Researcher: The target is glutathione peroxidase: MSTLPLETNIPQIPLQRPDGTFATLSDYLGQVVLVVNVASKCGLTPQYAGLESLYKEKREAGLTVLAFPAGNFRDQELDSDTEISAFCTLNYGVSFPIFSKISVAGADQHPLYAGLTHALPQALAADEFVTMMQKHNLHLASEPELLWNFEKFLISRQGEVVGRFAPHIGVEDPRLAQAIEAELAKA

The starting binder is a nanobody, numbered sequentially along its chain: QVQLQESGGGLVQAGESLRLSCAASGGAFDSWGMGWFRQAPGKEREFVASINWVINTTYAMDFVKGRFTISRDNSKNTLYLQMNSLKPEDTAVYYCAAPRDVPGNVLDQDALYWGQGTQVTVSS

Where does it sit?

Modeller: Its CDR loops cover the target's Ser40 to Gln47 stretch, with Arg74, Tyr92, Met132 and His136 among the surrounding residues. All structures and binding effects here are computed predictions, not laboratory measurements. Replaced residues are the binder's, and their partners are the target's.

Researcher: In CDR3, Pro103 lies against Arg74, Leu138 and Trp148, its backbone hydrogen-bonding to Gly43 and Gln76. Would one anticipate weaker binding from proline 103 to tyrosine?

Modeller: No, comparable binding is anticipated, so the parent sequence stays. Tyrosine gains a hydrogen bond to the His136 backbone but loses Trp148, and the binder's Val102 and Asp108 lose contacts. These may cancel out.

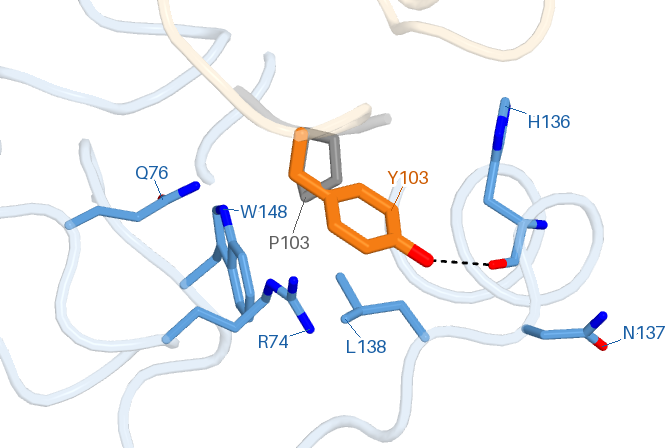
Proline 103 to tyrosine near Arg74, His136 and Leu138, with the old side chain gray, the new orange and target residues blue. Only one of the repeated predictions is pictured each time, with dashes for its possible hydrogen bonds; some don't hold up in repeat predictions, and the text doesn't count them.

Researcher: CDR2's Tyr59 touches Ala49 and Tyr92 and hydrogen-bonds to the Asn91 backbone. How does tyrosine 59 to histidine alter recognition?

Modeller: Predicted recognition improves, making this the parent sequence. Histidine keeps the Asn91 bond and Tyr92 contact. The smaller polar ring may fit more comfortably, though no added contact explains the gain.

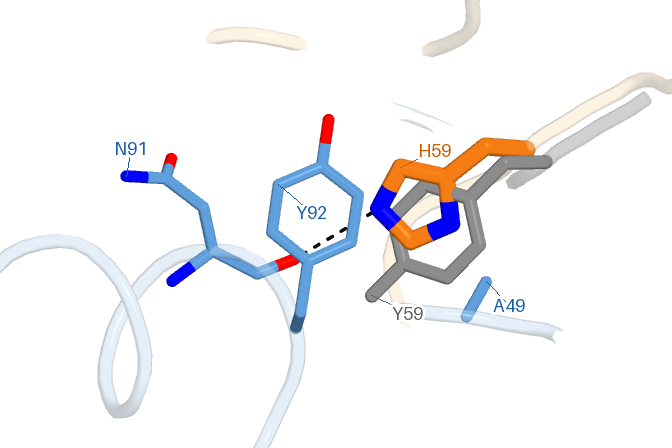
Tyrosine 59 to histidine beside Ala49, Asn91 and Tyr92.

Researcher: CDR1's Trp32 spans Gly43, Leu44, Met132, Met133, His136 and Trp148. Asn52 bonds to the Gly43 backbone, Val102 touches His136, and Ala111 has no lasting partner. What is expected from tryptophan 32 to phenylalanine, asparagine 52 to serine, valine 102 to phenylalanine and alanine 111 to serine?

Modeller: Binding is likely much impaired. Phe32 keeps only Gly43, Leu44 and Met133, Ser52 loses the bond, Phe102 adds Leu138, and Ser111 stays clear. This candidate cannot single out a cause.

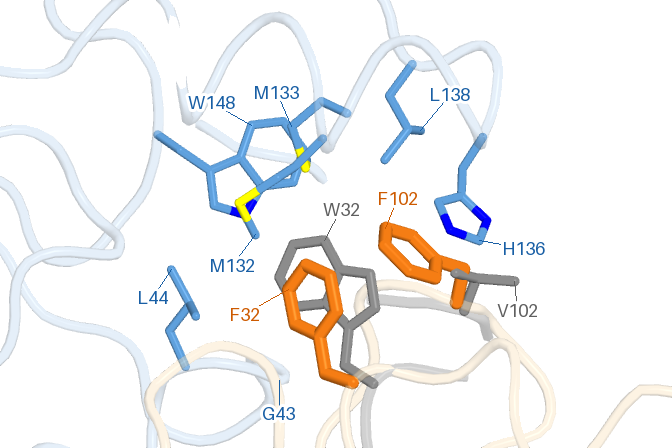
Tryptophan 32 and valine 102, each to phenylalanine, near Leu44, Met133 and His136.

Researcher: Val54 meets Met132, while Gly104 grazes Lys41, Cys42, Gly43 and Gln76. How would valine 54 to isoleucine with glycine 104 to leucine change engagement?

Modeller: Modelled engagement weakens. Both keep their partners, but the binder's Asp30 loses its backbone bond to His136. Leucine may restrict the CDR3 loop where glycine allows flexibility, though its effect is not isolated.

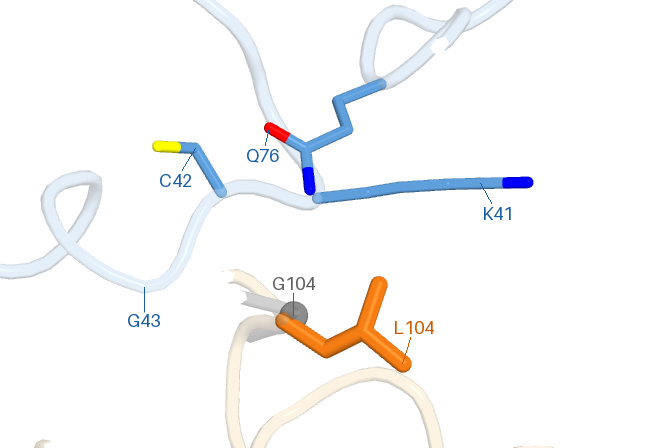
Glycine 104 to leucine beside Lys41, Cys42 and Gln76.

Researcher: His59 holds Asn91 and Tyr92. Asn105 rests on Lys41 and Cys42 and bonds to the Ser40 and Lys41 backbones. Should histidine 59 to tryptophan with asparagine 105 to phenylalanine bind less well?

Modeller: Yes, far weaker binding is anticipated, with no reliable placement on the target. Phenylalanine cannot make asparagine's side-chain hydrogen bond, and either large ring could crowd the site.

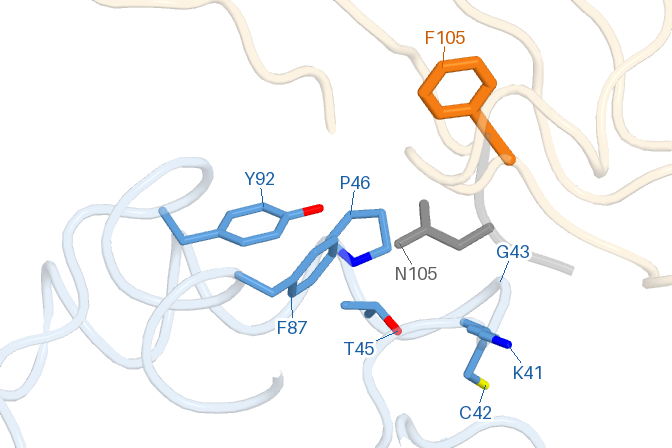
Asparagine 105 to phenylalanine, overlaid on the parent's pose near Lys41, Cys42 and Thr45.

Researcher: Ile55 contacts Pro46, Gln47 and His168, and Leu107 contacts Phe87, Asn91 and Tyr92. How do isoleucine 55 to tryptophan and leucine 107 to methionine alter recognition?

Modeller: Predicted recognition worsens sharply, leaving the binding position uncertain. Both remain hydrophobic, so shape may be the problem at either site.

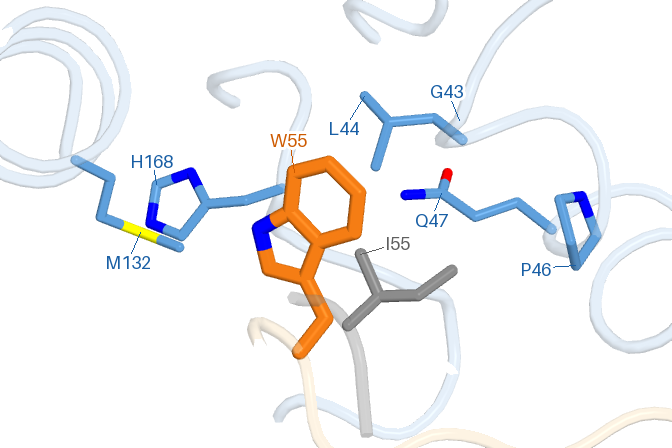
Isoleucine 55 to tryptophan near Pro46, Gln47 and His168.

Researcher: Asn52 and Pro103 bond to Gly43, Ile55 meets Pro46, and Leu107 meets Phe87. What is expected from asparagine 52 to threonine, isoleucine 55 to leucine, proline 103 to lysine and leucine 107 to tyrosine?

Modeller: Binding is likely much impaired, and no credible arrangement emerges. Lysine would put positive charge near Arg74, one possible cause among several.

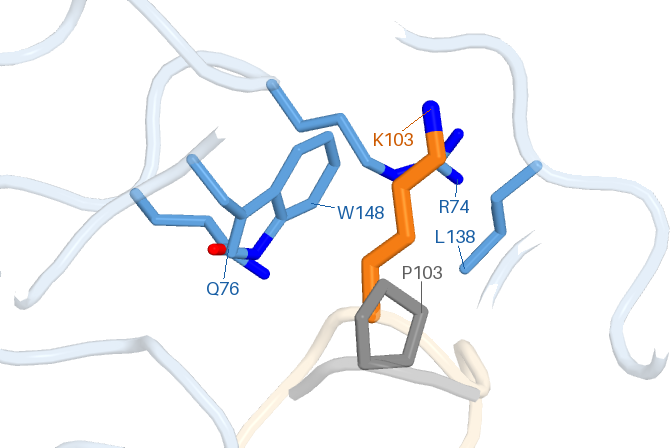
Proline 103 to lysine, overlaid on the parent's pose near Arg74, Leu138 and Trp148.

Researcher: Asp108 lies against Lys41. How would aspartate 108 to glutamine change engagement?

Modeller: Modelled engagement weakens. Glutamine still touches Lys41, while His136 swaps a bond with the binder's Asp30 for one with its Trp32. Losing negative charge near the lysine may matter, but the contacts leave this unclear.

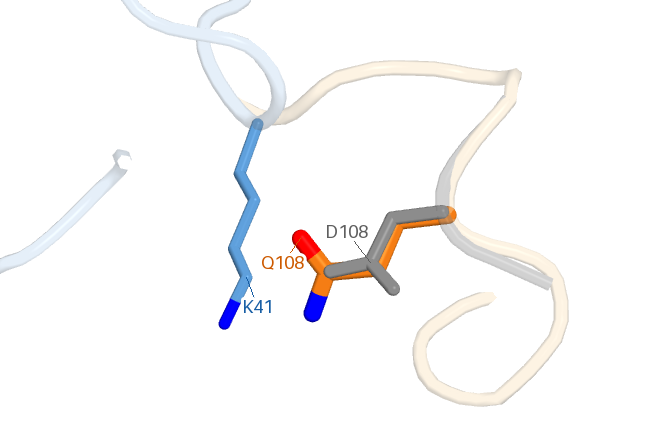
Aspartate 108 to glutamine beside Lys41.

Researcher: Val102 touches only His136. Would one anticipate weaker binding from valine 102 to asparagine?

Modeller: Yes, far weaker binding is anticipated, without a dependable pose. A compact nonpolar side chain may be needed here, perhaps to shape CDR3.

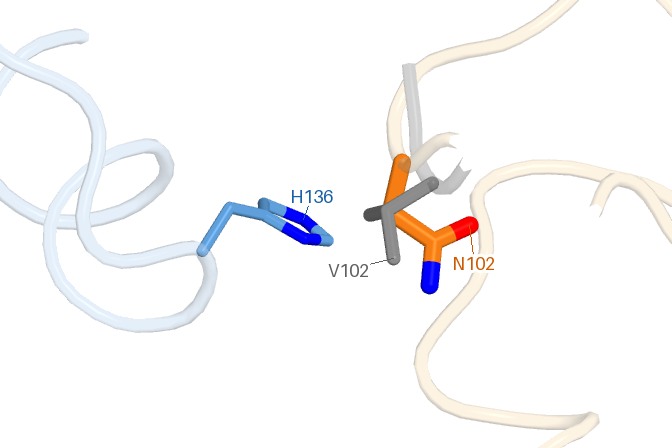
Valine 102 to asparagine beside His136.

Researcher: Ile55 sits against Pro46, Gln47 and His168, and Gly104 skims the Lys41 loop. How do isoleucine 55 to serine and glycine 104 to aspartate alter recognition?

Modeller: Predicted recognition worsens greatly, and the complex is poorly defined. Serine offers less nonpolar surface and aspartate brings charge close to the target's backbone, so either could contribute.

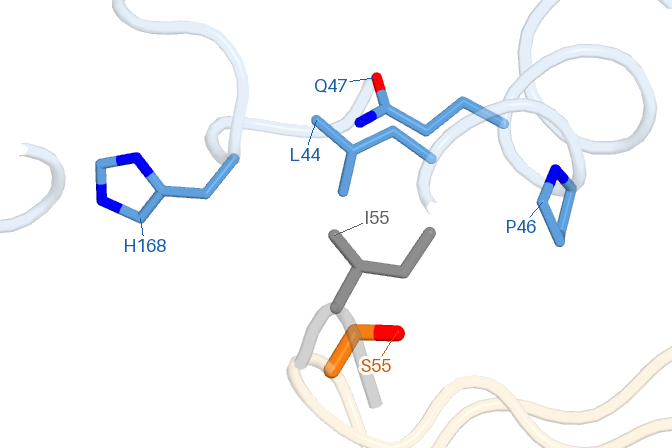
Isoleucine 55 to serine, overlaid on the parent's pose near Pro46, Gln47 and His168.

Researcher: Asn52 bonds to Gly43, and Leu107 nestles against Phe87, Asn91 and Tyr92. What is expected from asparagine 52 to aspartate with leucine 107 to phenylalanine?

Modeller: Binding is likely much impaired, with no trustworthy placement. Aspartate lacks asparagine's hydrogen-bond donor, and phenylalanine may be too bulky. Their effects cannot be separated.

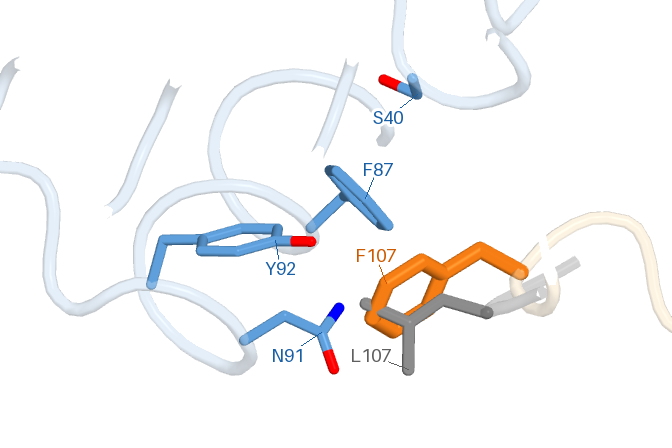
Leucine 107 to phenylalanine near Phe87, Asn91 and Tyr92.

Researcher: Trp32 covers the patch around Leu44, Met133 and Trp148. How would tryptophan 32 to phenylalanine alone change engagement?

Modeller: Modelled engagement is about unchanged, and the parent sequence stays. Phenylalanine loses Met132 and Trp148 but gains Leu138. A smaller ring seems sufficient, so this replacement alone does not explain the earlier combined loss.

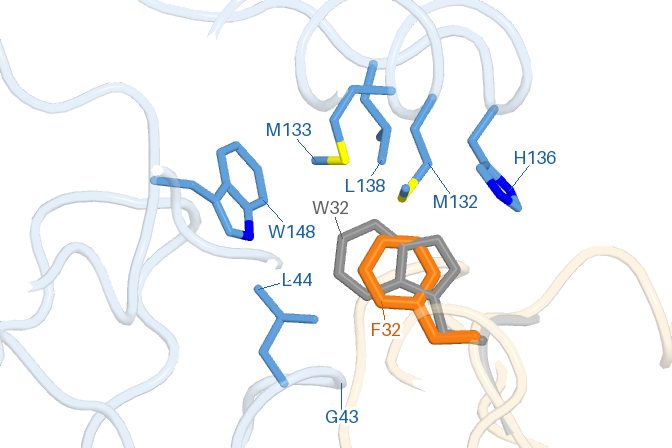
Tryptophan 32 to phenylalanine near Leu44, Met133 and Leu138.

Researcher: Val54 contacts Met132, and Thr57 just brushes Pro46. Should valine 54 to isoleucine with threonine 57 to isoleucine bind less well?

Modeller: No, better binding is anticipated, and both enter the parent sequence. Ile54 keeps Met132, and Ile57 settles against Pro46 and Gln47. The binder's Ile55 gains Leu44, while its Trp32 loses Met132. Broader nonpolar packing by CDR2 plausibly helps, though neither replacement is isolated.

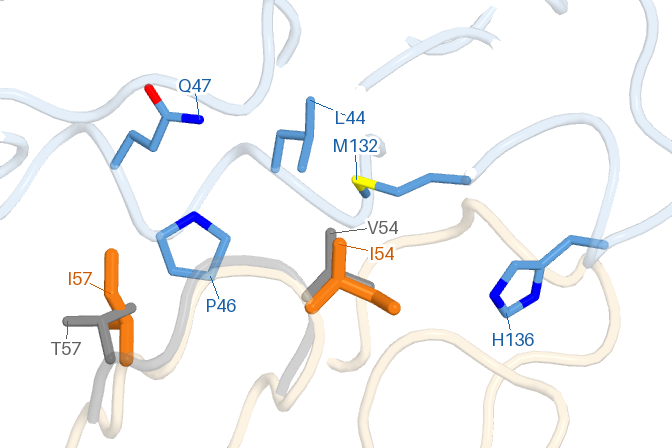
Valine 54 and threonine 57, each to isoleucine, near Pro46, Gln47 and Met132.

Researcher: Asn52 and Pro103 bond to Gly43, Asp108 touches Lys41, and Gln109 has no stable partner. How do asparagine 52 to serine, proline 103 to tyrosine, aspartate 108 to glutamine and glutamine 109 to lysine alter recognition?

Modeller: Predicted recognition improves, and all are carried forward. Ser52 meets Pro46, Tyr103 bonds to the His136 backbone, Gln108 keeps Lys41, and Lys109 stays clear. The binder's Trp53 takes over Gly43 and Leu44 from its Trp32, adding a backbone bond to Gly43. That rearrangement may be the benefit. Context seems important, since Tyr103 alone is neutral and Gln108 alone unfavorable.

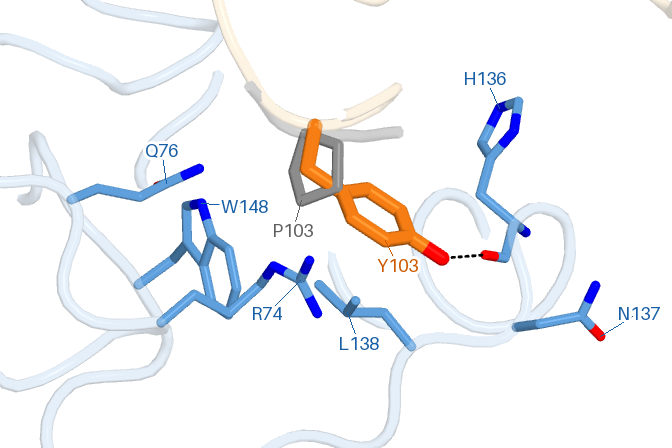
Proline 103 to tyrosine near Arg74, His136 and Leu138.

Researcher: Ser31 grazes His136, Ile57 contacts Pro46 and Gln47, Gly104 skims the Lys41 loop, and Asn105 bonds to Ser40, Cys42 and Thr45. What is expected from serine 31 to tyrosine, isoleucine 57 to lysine, glycine 104 to serine and asparagine 105 to serine?

Modeller: Binding is likely much impaired. Tyr31 finds no steady partner, Lys57 forms a salt bridge with Glu172, and Ser104 bonds to Gln76. Ser105 trades asparagine's bonds for a backbone bond to Lys41, and the binder's Trp53 yields its place to Trp32. The new polar contacts apparently cannot repay these losses.

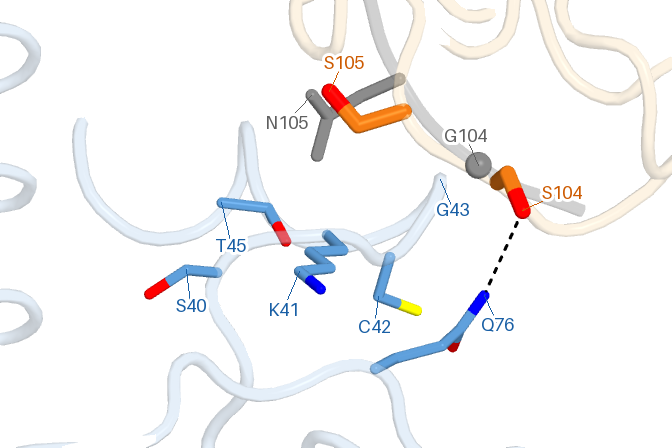
Asparagine 105 and glycine 104, each to serine, near Ser40, Thr45 and Gln76.

Researcher: Which design comes out best, and what does this target want?

Modeller: The last parent sequence, predicted to bind far better than the start, with a confidently modelled interface: QVQLQESGGGLVQAGESLRLSCAASGGAFDSWGMGWFRQAPGKEREFVASISWIINITHAMDFVKGRFTISRDNSKNTLYLQMNSLKPEDTAVYYCAAPRDVYGNVLQKDALYWGQGTQVTVSS

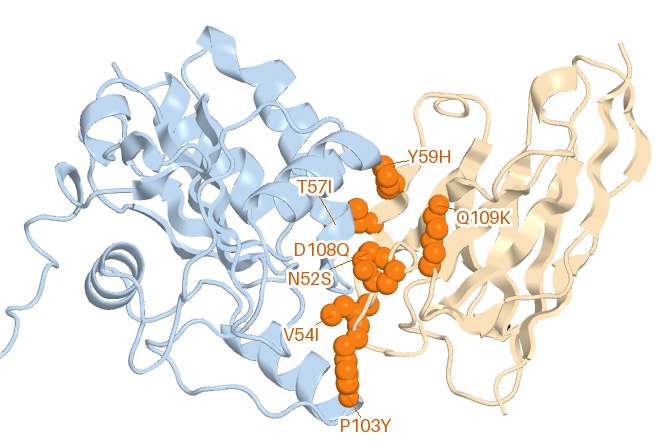
The final complex, target pale blue and binder pale orange, with side chains that differ from the start as orange spheres.

Modeller: The predictions favor a hydrophobic CDR2, with Trp53 and isoleucines at 54, 55 and 57 covering the target's Leu44, Pro46 and Met132 region. They favor small Ser52 in this setting, and His59 bonding to Asn91. In CDR3, Asp101 pairs with Arg74, Tyr103 and Asn105 hydrogen-bond to the target's backbone, and Leu107 fits against Phe87 and Tyr92.

They disfavor polar asparagine at 102. Every candidate replacing Ile55, Gly104, Asn105 or Leu107 also fares worse, so extra bulk, charge or reshaping there looks risky, though that evidence comes only from combined replacements.